Editing a nanobody against a DUF2294 domain protein

The starting design is a nanobody modelled against a DUF2294 domain-containing protein from Leptolyngbyaceae, lying on a largely helical surface and gripping it with CDR2, CDR3 and some framework. All structures and binding outcomes here come from prediction rather than measurement.

Target: MTGSTPTFGQVERTLSQRILALYRAQTGHRLERVTSQIVDHKIVIVLENSVTQPEQLLLGNGKEELAEEIHENLNAVIQPQIRELIEEVVGVSVIDLLSDAKLDTERTGFIALLAEAPRLGDRSGANKNHESRKVS

Starting nanobody: QVQLQESGGGLVQPGGSLRLSCAASGSIKSINVVGWYRQVPGKERELVATIFHYDFTAFADSARGRFTISRGNAKNTVYLQMNNLKPEDTAVYYCWSWLLPEKGLGTWGQGTQVTVSS

Folding the sequences together gives this model.
Amino acid sequence: MTGSTPTFGQVERTLSQRILALYRAQTGHRLERVTSQIVDHKIVIVLENSVTQPEQLLLGNGKEELAEEIHENLNAVIQPQIRELIEEVVGVSVIDLLSDAKLDTERTGFIALLAEAPRLGDRSGANKNHESRKVS
Amino acid sequence: QVQLQESGGGLVQPGGSLRLSCAASGSIKSINVVGWYRQVPGKERELVATIFHYDFTAFADSARGRFTISRGNAKNTVYLQMNNLKPEDTAVYYCWSWLLPEKGLGTWGQGTQVTVSS
């Protein structure tokens, strides 16, 4: 038994924790929750409470278009860092990173498409890749 | 990376005023968004004032009516004017910018201490 290879659950939790820390470091904003789930060669990530304080102030002052513009610019800066973080934590390349946000419900979602399914918790290379066969 | 540097903090009596400065290295264009945050030990940083592009300004409830925020057109500087200061305003104040034209997001500086006590 080789306990040095991380499980899918360990990697998913690490990724979520690292994303939460990244947002706090970059924006000063604390996300309420980050959930990450690896499904075959994709990763689904959901951020809760993802609207920052300045964006909340704009929305509270009826400046929805400006809030959306600010959010798009923030996302453009953060997305490359999310991509790098995924590659670092998961150990495989990200081919594509899709995202969208709902400012009124304060959620942001990412879907990362990976170059290959991650090889986690599986040392034998045998046909026991049960977790990687799941689809959403 | 654009550096942001805060200054202007100090010790002041209740009811007093202070003017904080946030200086950025390089040029700041009208699309920059600059926020002033404050932090008390053991608590999260709290946004107190923001100046957005087109010079729209917004304030947290705790600062509304007492603080103003403005740009220094001759310098890459944003000012936070704090009036009628209260002991509850005691904190380290930080500035931060989201939309620096050359570098994307800025980083947090060291902050400037504001202490309101008799």

Numbering is sequential along each chain, with no antibody scheme, and every edit is on the binder. Its CDR2 residues F52, H53 and F56 cover target L58, L66 and I70. In CDR3, W98 rests on target P54 and I70, and L105 on L74 and V77. Framework L47 meets target Q53, P54 and L57.

The first mutant combines V to T at position 33, H to F at 53, F to L at 56 and L to Y at 99. Predicted affinity shows a large decline from the starting design, which stays the incumbent. H53 and F56 lie against target L66 and L58 respectively, but the mutant has no reliable pose, so the contacts cannot say which edit matters.

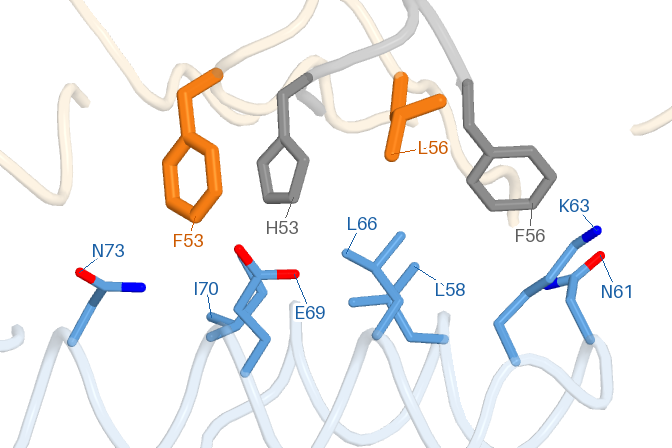
H to F at 53 and F to L at 56 near target L58, L66 and I70, with old side chains gray, new ones orange and target residues blue. Only one of the repeated predictions is pictured each time, with dashes for its possible hydrogen bonds; some don't hold up in repeat predictions, and the text doesn't count them.

With K to R at position 103 and G to Q at 106, predicted affinity climbs, and both edits carry forward. Neither old CDR3 residue holds a steady contact. Now R103 grazes target V77 and Q106 lies against Q26 and T27, while binder L100 gains target N73. The added coverage may help, though the edits cannot be credited separately.

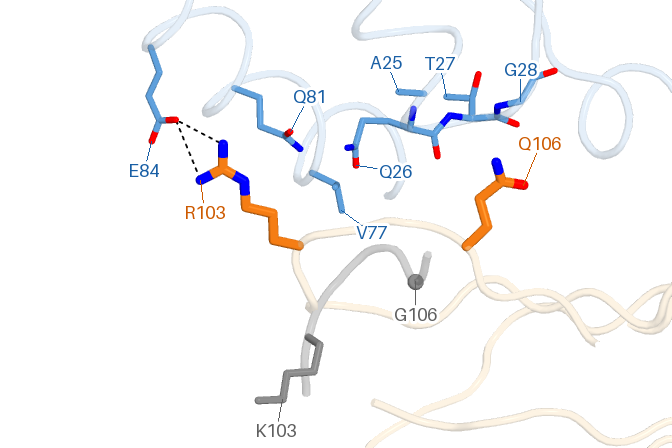
G to Q at 106 and K to R at 103 near target Q26, T27 and V77.

The model suggests that W to G at position 98 severely hinders recognition, so the incumbent stays. The tryptophan covers target I70 and L74, and with glycine no dependable pose emerges. Losing the ring presumably empties a central hydrophobic contact and may loosen CDR3.

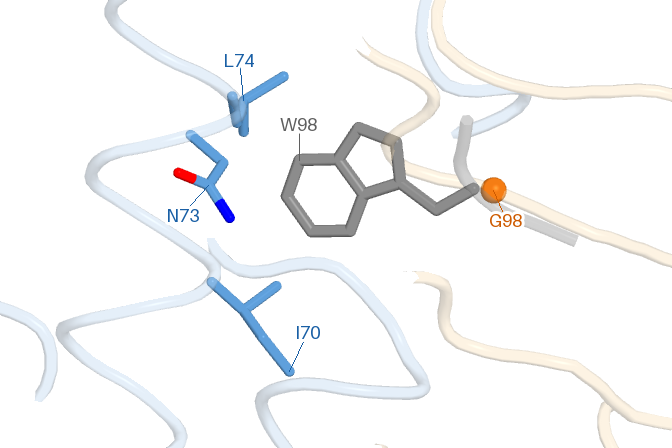
W to G at 98 near target I70, N73 and L74.

For T to F at position 50, the prediction is an improvement, making this the incumbent. Threonine only brushes target L57, whereas phenylalanine sits against P54, L57 and L58. A larger, nonpolar side chain seems to suit this greasy patch. Binder F52 also trades target L58 for E69, and binder L100 gains L74.

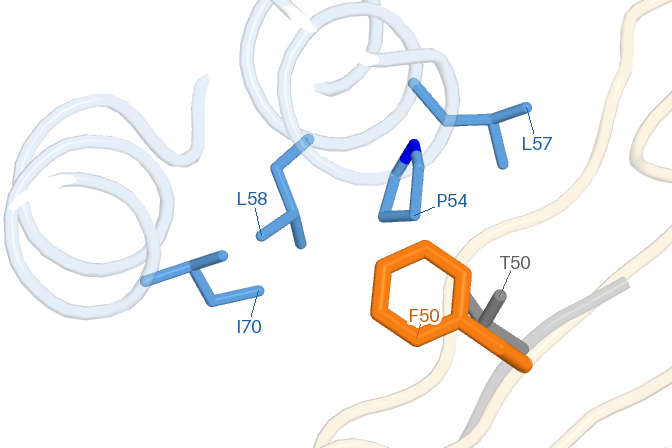
T to F at 50 near target P54, L57 and L58.

With F to I at position 52, predicted affinity slips, and the edit is dropped. The ring spans target L66, E69 and I70, while isoleucine meets L58 and L66. Its shorter reach may be the cost, along with binder L100 leaving target L74.

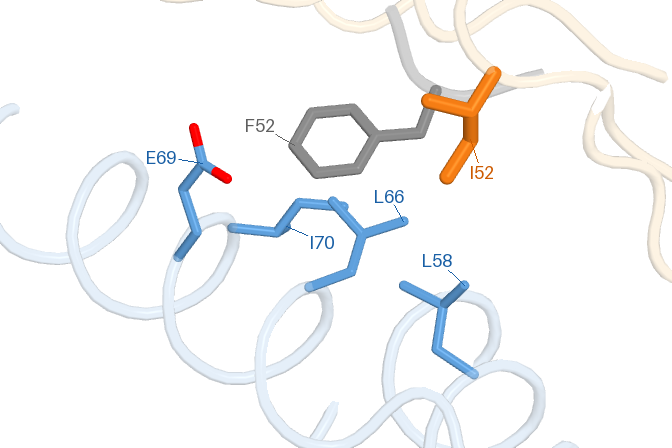
F to I at 52 near target L58, L66, E69 and I70.

According to the model, Q to S at position 106 hinders recognition, so glutamine stays. Serine swaps packing on target T27 for hydrogen bonds to Q26, and binder E44 gains a salt bridge to target R24. However, binder W98 loses target P54 and binder L100 loses L74, suggesting that the polar gains do not repay the lost packing.

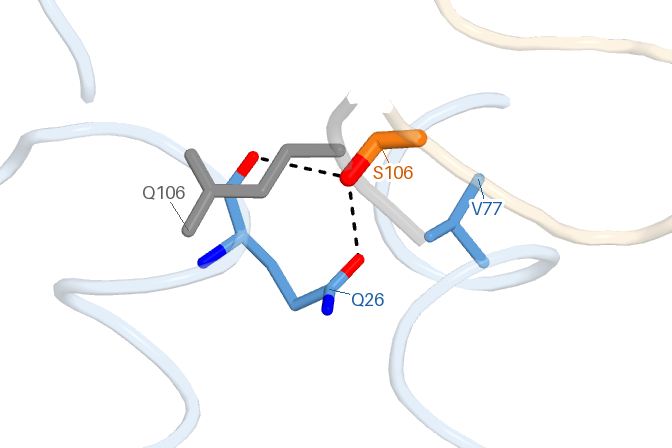
Q to S at 106 near target Q26 and V77, with the old binder laid onto the new pose.

F to L at position 52 brings a predicted decline from the incumbent and is discarded. Leucine keeps target L66 but gives up E69 and I70. In this setting, hydrophobicity alone apparently does not replace the ring's reach.

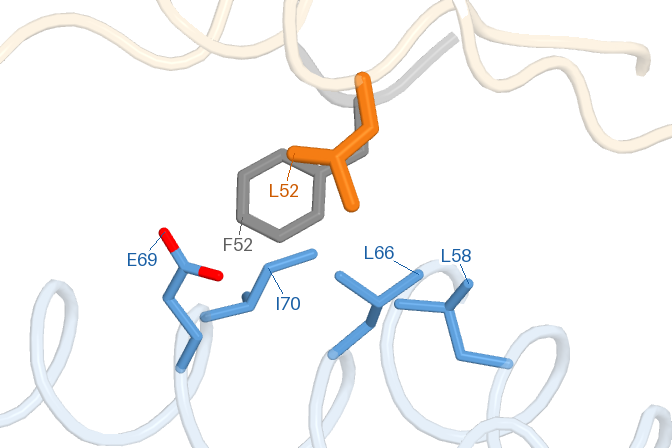
F to L at 52 near target L66, E69 and I70.

Where F to I at position 52, H to P at 53, A to L at 58 and W to L at 98 are combined, predicted affinity plunges, and none is kept. In the incumbent, H53 hydrogen bonds to target E69 and W98 covers T52, P54, I70 and L74. The mutant cannot be placed reliably. Losing W98 is a plausible cause, but not an isolated one.

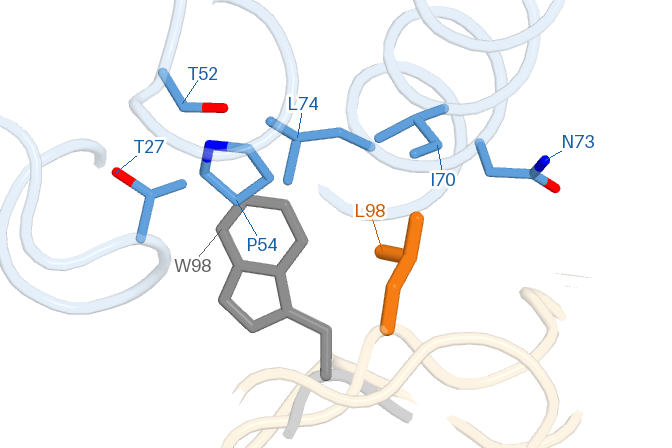
W to L at 98 near target T52, P54, I70 and L74.

The model suggests that F to V at position 52 with P to N at 101 hinders recognition, leaving the incumbent in place. Valine retains only target L66, echoing the leucine mutant. Position 101 stays peripheral, skimming target N73 instead of V77.

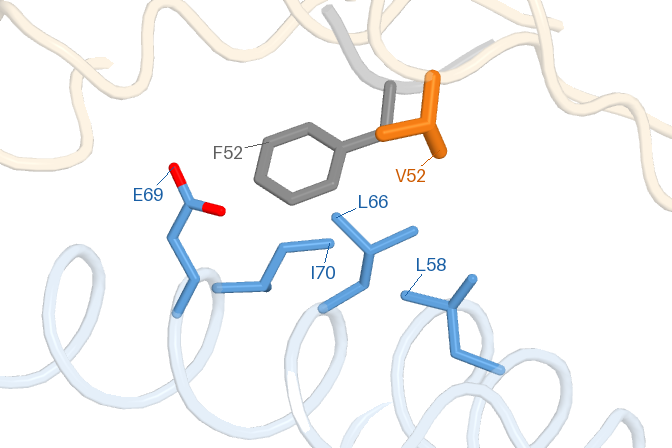
F to V at 52 near target L66, E69 and I70.

For F to Y at position 59, predicted affinity shows no real departure from the incumbent, which stays. Either ring only grazes target L57 and N61, so the added hydroxyl seems to find little to do.

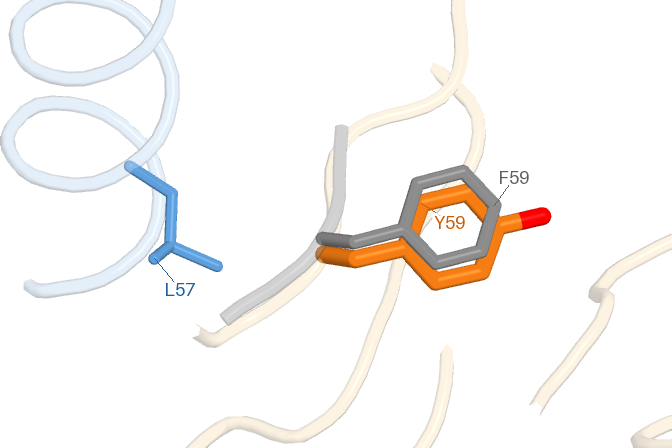
F to Y at 59 near target L57.

With F to H at position 52, P to L at 101, R to L at 103 and G to R at 104, predicted affinity slips, and the set is dropped. Histidine keeps target L66 and I70 but not E69, and binder H53 loses its hydrogen bond to E69. The edited CDR3 residues make glancing contact at most, and blame cannot be assigned to one edit.

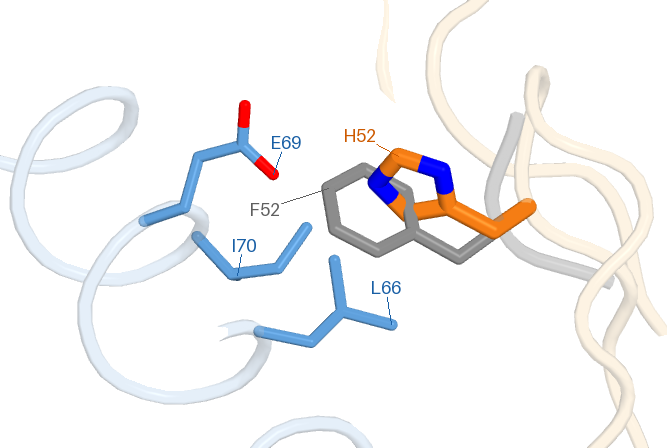
F to H at 52 near target L66, E69 and I70.

In the model, F to W at position 56, A to W at 58, W to L at 98 and L to D at 100 together severely hinder recognition, and none carries forward. No convincing pose forms. Besides removing W98's ring, the set puts a charge where L100 lies on target N73 and L74, and may crowd CDR2 with tryptophans. Any of these could contribute.

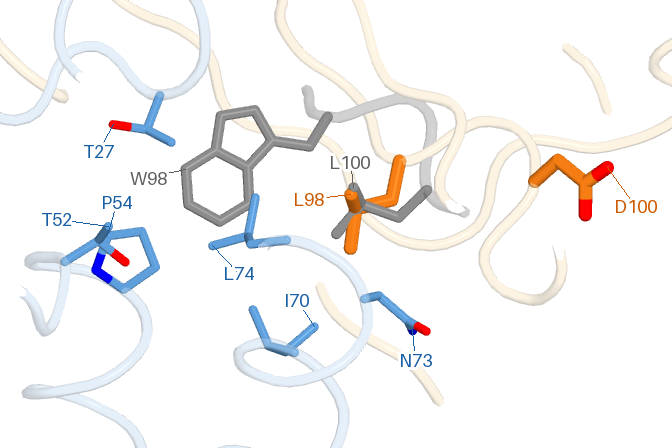
W to L at 98 and L to D at 100 near target P54, I70, N73 and L74.

V to I at position 33 with F to I at 52 gives a predicted decline, so the incumbent holds. In CDR1, I33 settles onto target I70, which valine only brushes. But I52 again misses E69 and I70, and binder H53's hydrogen bond goes, so the new contact appears insufficient.

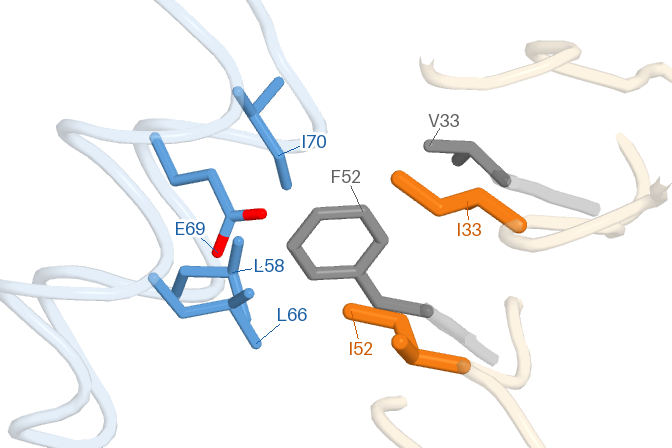
F to I at 52 and V to I at 33 near target L58, L66 and I70.

With G to Y at position 104, predicted affinity is roughly preserved, and the incumbent is unchanged. Like glycine, tyrosine only skims target Q26. Binder R103 gains a salt bridge to target E84 and binder L105 a backbone hydrogen bond to Q26, perhaps offset by binder L100 leaving L74.

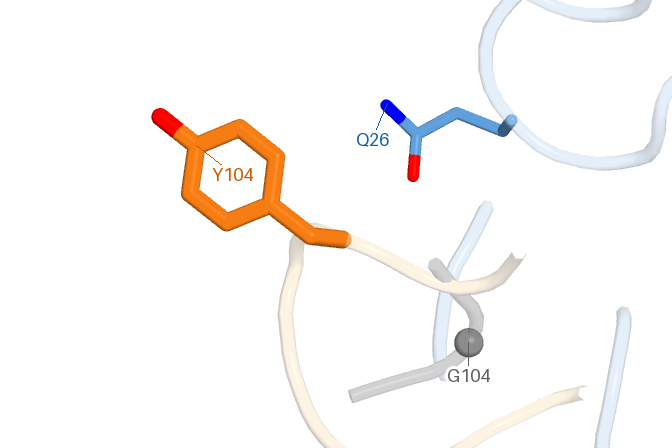
G to Y at 104 near target Q26, with the old binder laid onto the new pose.

The model suggests that F to L at position 50, F to L at 52, F to D at 56 and F to T at 59 together enhance recognition, and this becomes the incumbent. L50 keeps target P54, L57 and L58, while L52 and D56 touch L66. Binder T59 and T57 gain backbone hydrogen bonds to target N61 and K63 respectively, and binder A58 closes onto L58 and N61, though H53 loses its bond to E69. Smaller side chains may let CDR2 sit closer. Since L52 alone is unfavorable, context evidently matters, and no single edit earns the credit.

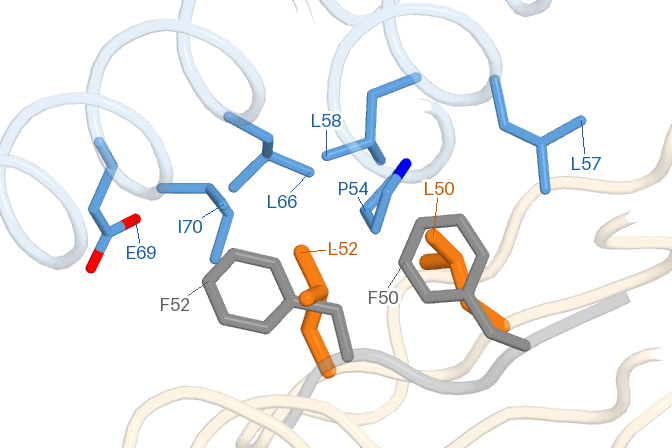
F to L at 50 and at 52 near target P54, L57, L58 and L66.

That mutant is the best overall, predicted to bind far better than the start, with moderate confidence in its interface. It carries L50, L52, D56, T59, R103 and Q106.

Final nanobody: QVQLQESGGGLVQPGGSLRLSCAASGSIKSINVVGWYRQVPGKERELVALILHYDDTATADSARGRFTISRGNAKNTVYLQMNNLKPEDTAVYYCWSWLLPERGLQTWGQGTQVTVSS

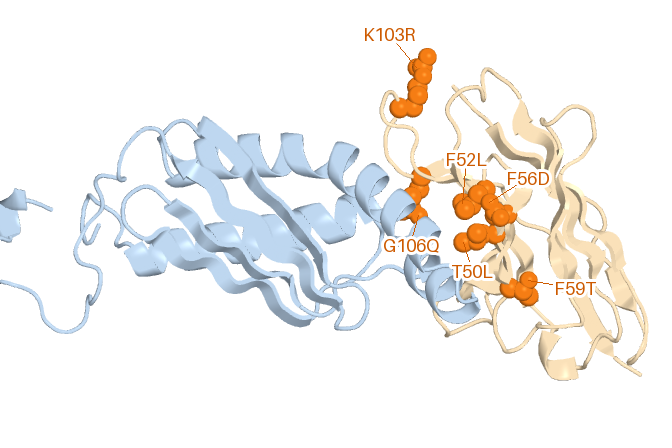
The final complex, target pale blue and binder pale orange, with side chains that differ from the start as orange spheres.

The predictions favor hydrophobic coverage of this target's helices. On the binder, that means tryptophan at 98 against target P54 and I70, phenylalanine or leucine at 50 over P54, L57 and L58, and the retained leucines at 47 and 105. Glutamine is preferred to serine at 106, beside target T27. Position 52 favors phenylalanine, except in the slimmer CDR2 that makes backbone hydrogen bonds to target N61 and K63. Avoid shrinking W98, trimming F52 on its own, or trading nonpolar packing for peripheral polar contacts.